The target is Dephospho-CoA kinase/protein folding accessory domain-containing protein, from Clostridium.

Target sequence: MKTKQVEVLPYDKKWRIEFEKIKNIIVLSLADIIIDVEHVGSTSVEGLASNPVIDIDIVIPTYDCFNILLKKLKKLGYTYEENKSNKDMKIFKYVGNTNLMDHNLFICSRKSKELKRHLAFKAYLKENKDSLNKYNNIKLEAANLYPNNIETYIKLKSEYVKEIYKKLNLL

Starting minibinder sequence: QISLSREEIINLIKSLKDYLSPEIIEKNLEKAYNLPLPELKKAFKELRKIFTEAVIEKNKANQ

The two are predicted to dock like this:
Amino acid sequence: MKTKQVEVLPYDKKWRIEFEKIKNIIVLSLADIIIDVEHVGSTSVEGLASNPVIDIDIVIPTYDCFNILLKKLKKLGYTYEENKSNKDMKIFKYVGNTNLMDHNLFICSRKSKELKRHLAFKAYLKENKDSLNKYNNIKLEAANLYPNNIETYIKLKSEYVKEIYKKLNLL
Amino acid sequence: QISLSREEIINLIKSLKDYLSPEIIEKNLEKAYNLPLPELKKAFKELRKIFTEAVIEKNKANQ
């Protein structure tokens, strides 16, 4: 299997519209089970370059309803990424046949540390233009230097993300 | 469980145009403008069932 090419695009205003389409489907289908749906990751921050994949945190009351949620998500076109999941966050990738942008769902409880990190990181970048610009530059430079090495690209950008988490006391 | 306002329900119904017939959309918008909120939430729960099945079928049909 070949190493996947790195794709980083300038911020696209359509990403908010694409998130809303996905959110509408999730809310309409799962409102009885879930508490909240949050647009997270780089596509949720205006002005931030990103790979064109929408990231979404779905908040549930407890993991007691996870088996029901798993069955419903499979029918809606999602596959469970068990090997990437942990006790704090269950990950699903959209593989369905409807006309939706590529996206991932991150299933979290109210107490999830990852949920807290995702929301705080989003808020921080929205408030701190210098940090947003630095993150943009890190992504663009890593993509330029390693255009065919997605693992190295992810490692380099994750180092900056961890630096921000440390500043926010969220390690 | 997400709690939805009348305005949120109306916006969600409008978003269903790609999945449900105009007749179904129009009937449910009329309910959303006119029914008391408890009755609207009950009717909307039934609409959500119809929508969910339409999404499931669309995912199967395009394989």
């Amino acid at each position: 299997m070949k190493t996947k090419q790195v794709e980083v695009l300038p911020y696209d205003k359509k990403w908010r519209i694409e998130f809303e389409k996905i959110k509408n489907i999730i809310v309409l289908s799962l409102a009885d089970i879930i508490i909240d749906v949050e647009h997270v990751g780089s596509t949720s921050v205006e002005g931030l370059a990103s790979n064109p994949v929408i990231d979404i945190d779905i908040v549930i009351p407890t993991y007691d309803c996870f088996n029901i949620l798993l069955k419903k998500l499979k029918k809606l076109g999602y596959t469970y990424e068990e090997n990437k999941s942990n006790k704090d966050m269950k990950i699903f990738k959209y593989v369905g046949n409807t006309n939706l942008m590529d996206h991932n769902l991150f299933i979290c409880s109210r107490k999830s540390k990852e949920l807290k990190r995702h929301l705080a990181f989003k808020a921080y970048l929205k408030e701190n233009k210098d940090s947003l610009n630095k993150y943009n530059n890190i992504k663009l430079e890593a993509a330029n230097l390693y255009p065919n090495n997605i693992e190295t690209y992810i490692k380099l950008k994750s180092e900056y993300v961890k630096e921000i988490y440390k500043k926010l006391n969220l390690l | 469980q997400i709690s939805l306002s009348r305005e949120e329900i109306i916006n969600l119904i409008k978003s269903l145009k790609d999945y449900l017939s105009p007749e179904i959309i129009e009937k449910n918008l009329e309910k959303a403008y006119n029914l008391p909120l408890p009755e609207l939430k009950k009717a909307f729960k039934e609409l959500r069932k119809i929508f969910t099945e339409a999404v499931i079928e669309k995912n199967k049909a395009n394989q």

Every structure and effect described here comes from a computer model's assessment of the interface, not from measurement.

Q: How do I2T and N62K, made together, affect predicted binding to the target?

A: Very unfavourably: predicted binding suffers greatly, and the starting design remains the incumbent, the best so far. Ile2, in the binder's N-terminal loop, rests against target Val27, Ile34 and Ile35 and makes backbone hydrogen bonds with Ala31 and Ile34. The smaller, more polar Thr2 keeps none of this, and binder Gln1 and Leu4 let go too. In helix 3, Lys62 retains Asn62's contact with target Asn97 and adds a hydrogen bond to the Val95 backbone. The detached loop is the likelier cause, though this trial cannot separate the substitutions.

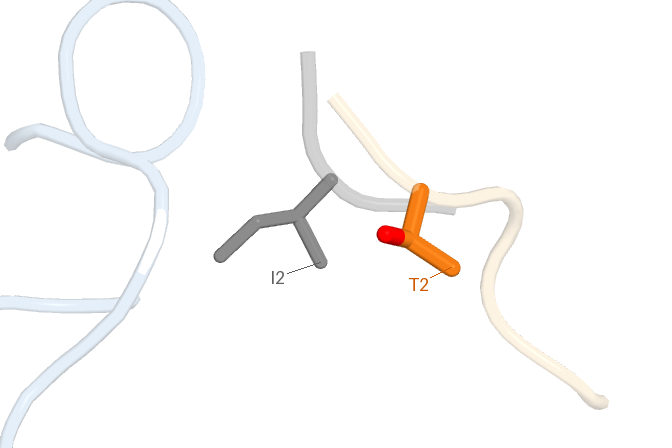
I2T, with the old binder laid onto the new pose, the old side chain gray and the new one orange; target residues, blue in close-ups, are too distant to be drawn here. Here and below, any dashes link polar atoms that lie close in one sampled model; only those that persist from model to model count as bonds in the text.

Q: Is N11Y tolerated without loss of predicted affinity?

A: Yes, and predicted affinity even improves, making this the new incumbent. Asn11, in the binder's helix 1, has no lasting contact with the target. Tyr11 lies against target Asn24 and hydrogen-bonds to it. The gain plausibly comes from reach, since tyrosine carries a broad ring and a polar tip farther from the backbone.

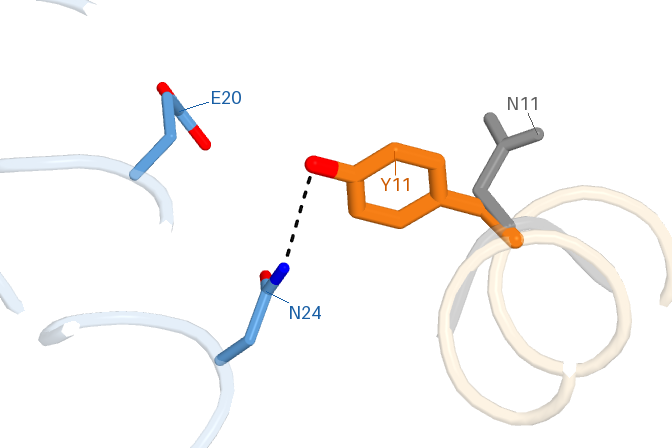
N11Y, with target Glu20 and Asn24.

Q: May I ask whether I2T on its own is bad news for modelled binding?

A: Yes, the prediction is very bad news, and the incumbent keeps Ile2. Threonine again gives up the packing on target Val27, Ala31, Ile34 and Ile35, along with the backbone hydrogen bonds. Binder Gln1 comes away, and Tyr11 loses its hydrogen bond to target Asn24. Isoleucine's hydrophobic side chain appears to hold the loop where its backbone can pair with the target's.

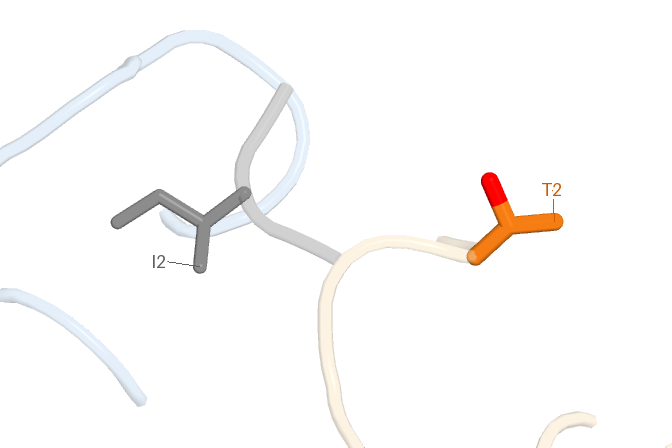
I2T, with the old binder laid onto the new pose and no target residue near enough to draw.

Q: What is the expected effect of N59W on binding?

A: Unfavourable: binding is expected to suffer, so the incumbent stands. Asn59, in the binder's helix 3, hydrogen-bonds with target Leu76 and Asn97, mainly through their backbone. Trp59 instead lies on target Gly77, Val95 and Gly96, while binder Lys58 loses touch with target Thr98. The large indole may be too bulky to sit well against these loops.

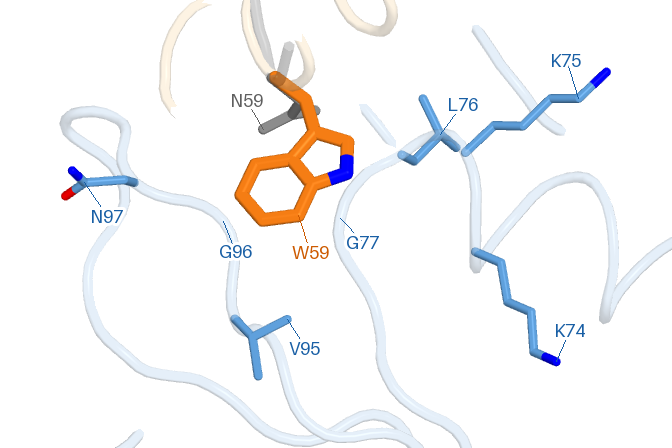
N59W, with target residues including Leu76, Gly77, Val95, Gly96 and Asn97.

Q: Can the binder take F44I and R48W together without losing predicted affinity?

A: No, much of the predicted affinity is lost, and neither is kept. Both original helix 3 residues press on target Leu28, and Arg48 also hydrogen-bonds to that residue's backbone and forms a salt bridge with target Asp32. Afterwards the binder sits differently, with Ile44 making no steady contact and Trp48 lying on target Glu20, Lys21 and Asn24. Losing the hold around Leu28 probably explains the move, but either substitution could be responsible.

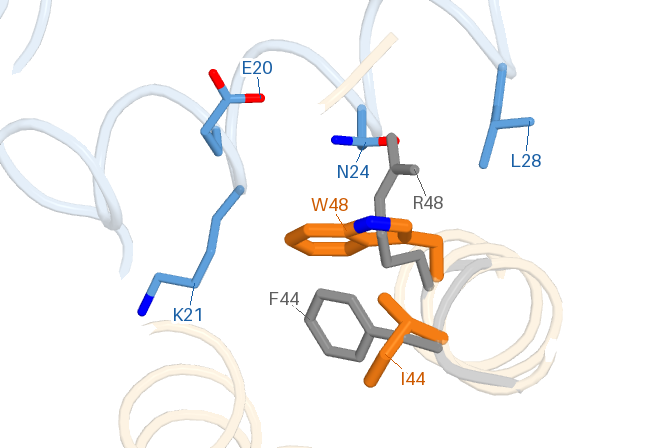
R48W and F44I, with the old binder laid onto the new pose, beside target Glu20, Lys21, Asn24 and Leu28.

Q: Would F51N be bad news for predicted binding?

A: Yes, predicted binding weakens, and Phe51 stays. From the binder's helix 3, its ring covers Ile25 and Leu28 on a target helix, whereas Asn51 only grazes Leu28. A short polar amide is presumably a poor partner for these hydrophobic side chains.

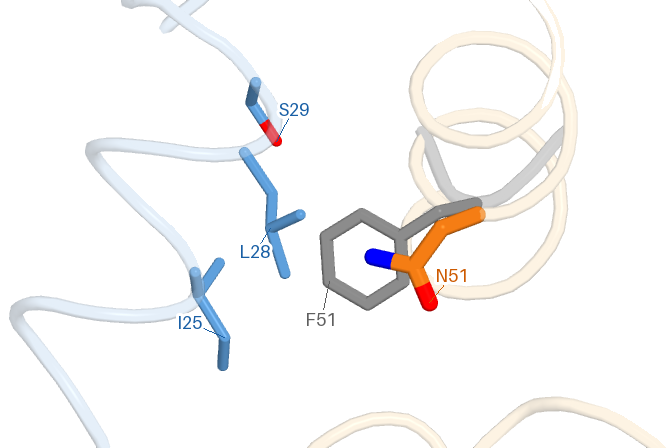
F51N, with target Ile25, Leu28 and Ser29.

Q: How would you characterise the combined effect of Q1M and N59V on computed binding?

A: Favourable: computed binding improves, and both enter the incumbent. At the binder's N-terminus, Met1 keeps Gln1's contact with target Asp32 and its backbone hydrogen bond with Ile34, adding another with Ala31 and packing against Ile33 and Pro61. Val59 trades asparagine's hydrogen bonds for compact nonpolar contact with target Leu76 and Gly77. Binder Val55 also reaches target Ile25, and binder Asn62 hydrogen-bonds to the backbone of target Asn97. Better hydrophobic packing may help at either site, so neither substitution can claim the credit alone.

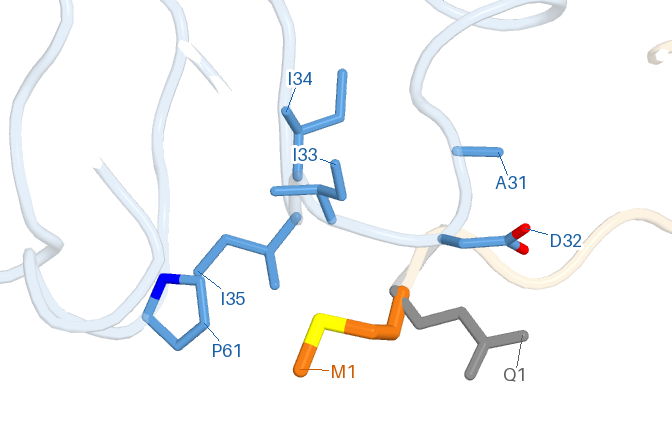
Q1M, with target Ala31, Asp32, Ile33, Ile34, Ile35 and Pro61.

Q: Are R48Y and V59R tolerated together without loss of modelled affinity?

A: No, modelled affinity falls sharply, and both are discarded. In the incumbent, Arg48 holds target Leu28 and Asp32, while Val59 sits on target Leu76 and Gly77. The variant cannot be placed on the target reliably, so its contacts are unknown. Removing a salt bridge and putting a long, charged side chain on a nonpolar spot are both plausible causes.

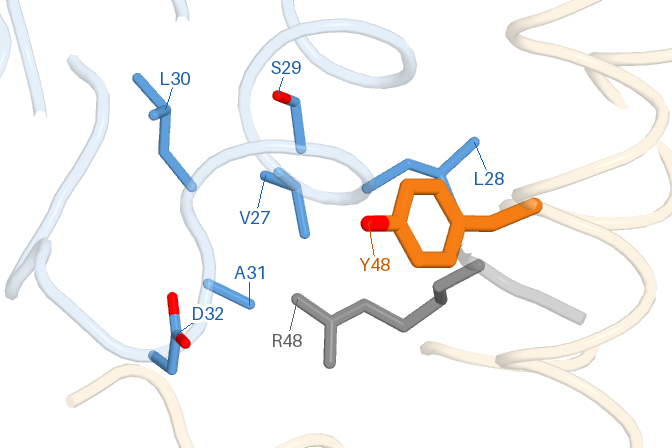
R48Y, with the target stretch from Val27 to Asp32.

Q: If you don't mind my asking, is the pair E46L and V59I bad news for predicted binding?

A: No, neither good nor bad: predicted binding is about the same, and the incumbent stays. Binder position 46, in helix 3, has no persistent target contact as glutamate or leucine. Ile59 keeps valine's contacts with target Leu76 and Gly77 and adds Gly96, but binder Val55 and Lys58 lose target Ile25 and Thr98, respectively. The gain and losses may cancel.

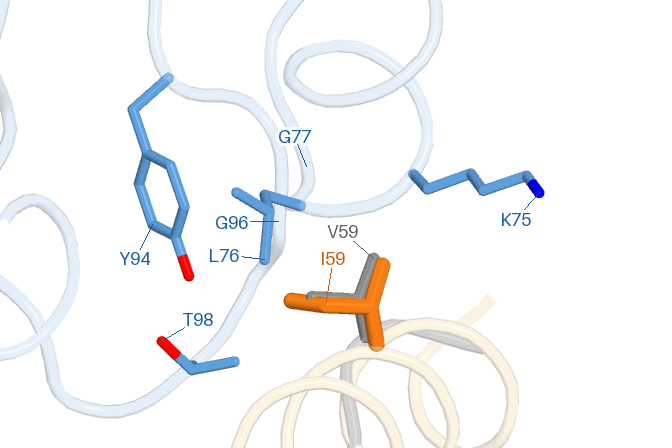
V59I, with target Lys75, Leu76, Gly77, Tyr94, Gly96 and Thr98.

Q: What does L4F do to predicted binding?

A: Its effect is favourable: predicted binding improves, and Phe4 is carried forward. Leu4, in the binder's N-terminal loop, only brushes target Val27, while the larger ring settles against both Val27 and Ala31. Fuller coverage of this hydrophobic patch seems to outweigh a lost contact between binder Leu16 and target Leu28.

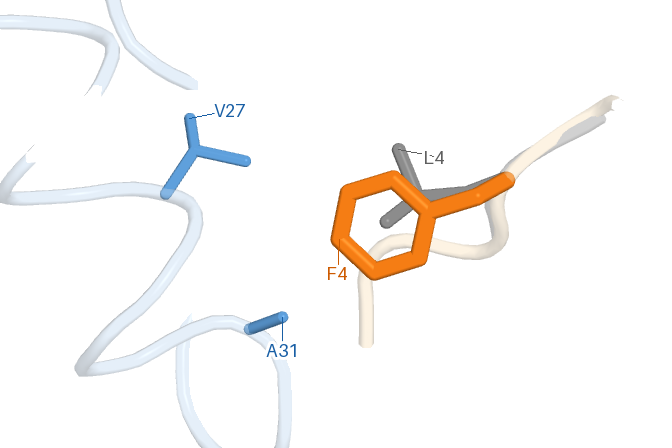
L4F, with target Val27 and Ala31.

Q: Is the reversion Y11N tolerated without loss of computed affinity?

A: Yes, computed affinity is essentially unchanged, though the incumbent retains Tyr11. Returning to asparagine removes both the hydrogen bond and the packing with target Asn24. The contacts do not explain why tyrosine helps in the earlier design yet is dispensable here; perhaps the substitutions adopted since make it less important.

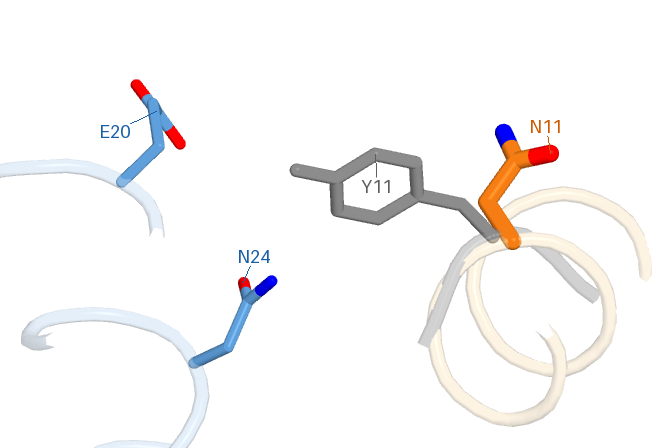
Y11N, with target Glu20 and Asn24.

Q: Might I ask whether I50E is bad news for modelled binding?

A: No, it is neither good nor bad in the model, and the incumbent is unchanged. Neither isoleucine nor glutamate at this position in the binder's helix 3 engages the target steadily, which is probably why the added charge matters so little.

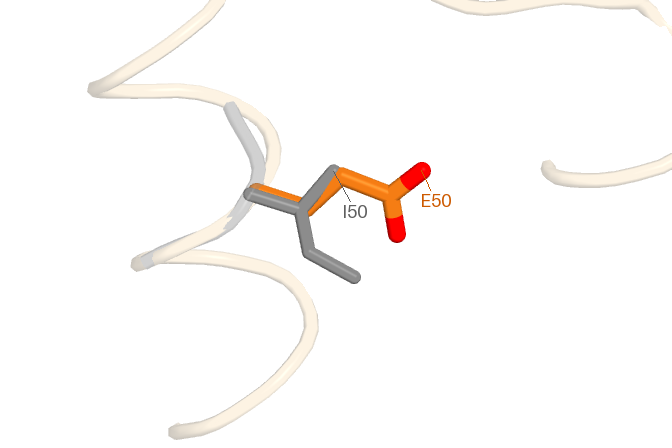
I50E, with no target residue near enough to draw.

Q: What effect are M1N and K58L together expected to have on binding?

A: A neutral one: expected binding is about the same, and neither is adopted. Asn1 loses methionine's contact with target Pro61 but preserves the packing on Asp32 and the backbone hydrogen bond with Ile34. In helix 3, Lys58 only skims target Thr98 and Asn99, whereas Leu58 rests on Thr98. Binder Leu16 also regains target Leu28. These changes may each be minor, or may offset one another.

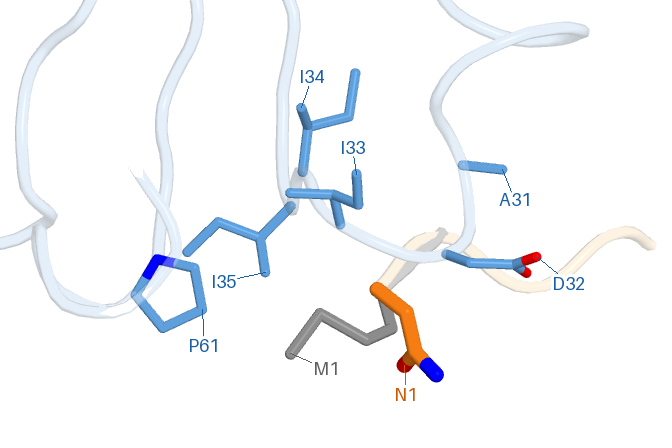
M1N, with target Ala31 through Ile35 and Pro61.

Q: Can R48L be made without loss of predicted affinity?

A: No, predicted affinity drops steeply, and Arg48 stays. Leucine's side chain can supply neither the salt bridge to target Asp32 nor the hydrogen bond to the Leu28 backbone. The binder shifts, leaving Leu48 against target Asn24, hydrogen-bonded through its own backbone. Binder Met1 loses target Asp32 and Pro61, and binder Ile2 loses target Val27. New contacts, including a salt bridge from binder Glu8 to target Arg16, do not compensate. Arginine's polar interactions seem to fix where the binder sits.

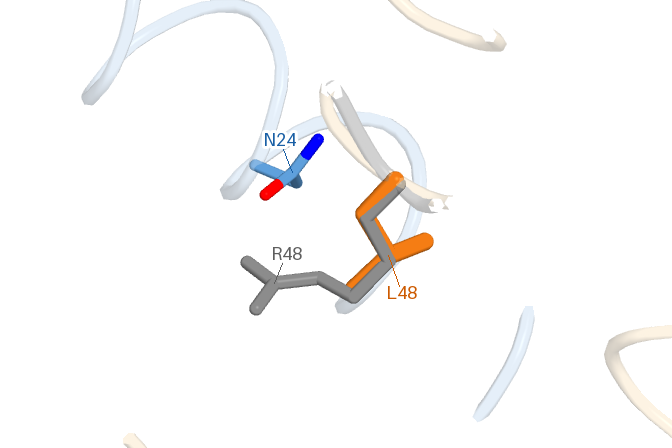
R48L, with the old binder laid onto the new pose, beside target Asn24.

Q: And is R48F bad news for computed binding?

A: Yes, very bad: computed binding is far weaker than the incumbent's, which stands. Phe48 lies on target Asn24 instead of holding Leu28 and Asp32. The binder slides again, with Met1 and Ile2 losing the same contacts and Phe4 moving onto target Arg16 and Glu20. An aromatic ring fails much as leucine does, suggesting that this position needs charge and hydrogen-bond donors more than bulk.

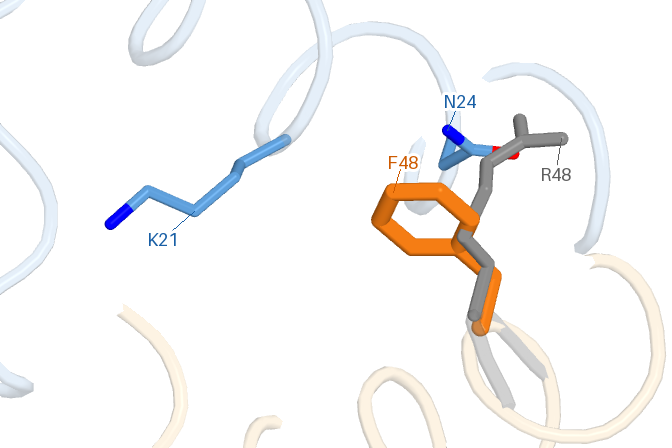
R48F, with the old binder laid onto the new pose, beside target Lys21 and Asn24.

Q: How does F44K affect predicted binding?

A: Very unfavourably: predicted binding suffers badly, and the incumbent keeps Phe44. Its ring lies against target Leu28, whereas the lysine variant has no dependable placement from which to read contacts. A charge probably sits poorly in the hydrophobic cluster around Leu28, and losing the ring might also unsettle the binder's own fold.

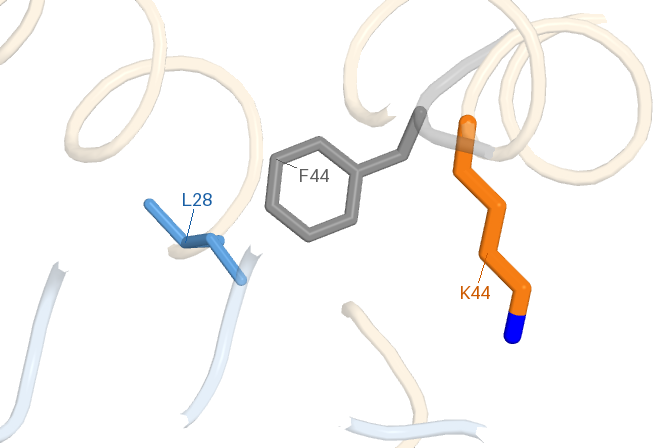
F44K, with target Leu28.

Q: Is M1Y tolerated without loss of modelled affinity?

A: Yes, modelled affinity is about unchanged, and Met1 remains. Tyr1 still touches target Asp32 and Pro61 and adds Ile33, but lacks the backbone hydrogen bond with Ile34. Extra packing may make up for that bond at what seems a permissive end of the binder.

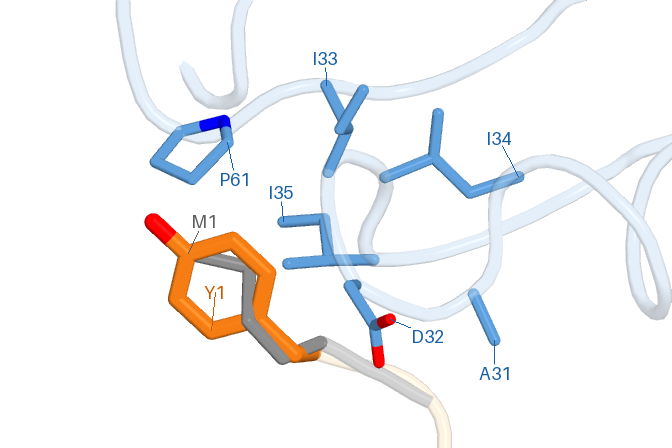
M1Y, with target Ala31, Asp32, Ile33, Ile34, Ile35 and Pro61.

The best design overall carries Q1M, L4F, N11Y and N59V. It is predicted to bind far better than the start, with a confidently modelled interface.

Final sequence: MISFSREEIIYLIKSLKDYLSPEIIEKNLEKAYNLPLPELKKAFKELRKIFTEAVIEKVKANQ

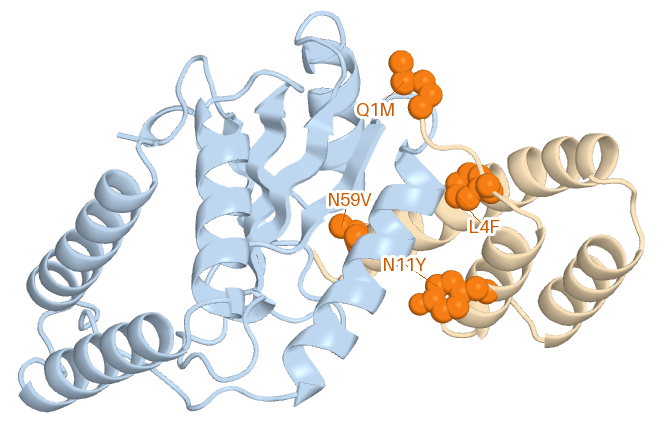
The whole final complex, with the target pale blue, the binder pale orange and the side chains that differ from the start as orange spheres.

The predictions favour a binder that covers the target's hydrophobic surface around Ile25, Val27, Leu28 and Ile34 and holds its place with a polar anchor. That anchor is binder Arg48, which engages target Asp32 and the Leu28 backbone, flanked by the nonpolar rings of binder Phe44 and Phe51. In the binder's N-terminal loop, hydrophobic Ile2 appears to support backbone pairing with target Ala31 and Ile34, and phenylalanine is preferred to leucine at position 4.

At binder position 59, the best-ranked designs set a compact branched side chain, valine or isoleucine, against target Leu76 and Gly77. Binder Tyr11 helps in one setting but is dispensable in another, and positions 1, 46, 50 and 58 accept the substitutions tried. The predictions argue against tryptophan at 59, against polar or charged replacements at 2, 44 and 51, and against exchanging Arg48 for a hydrophobic or aromatic residue.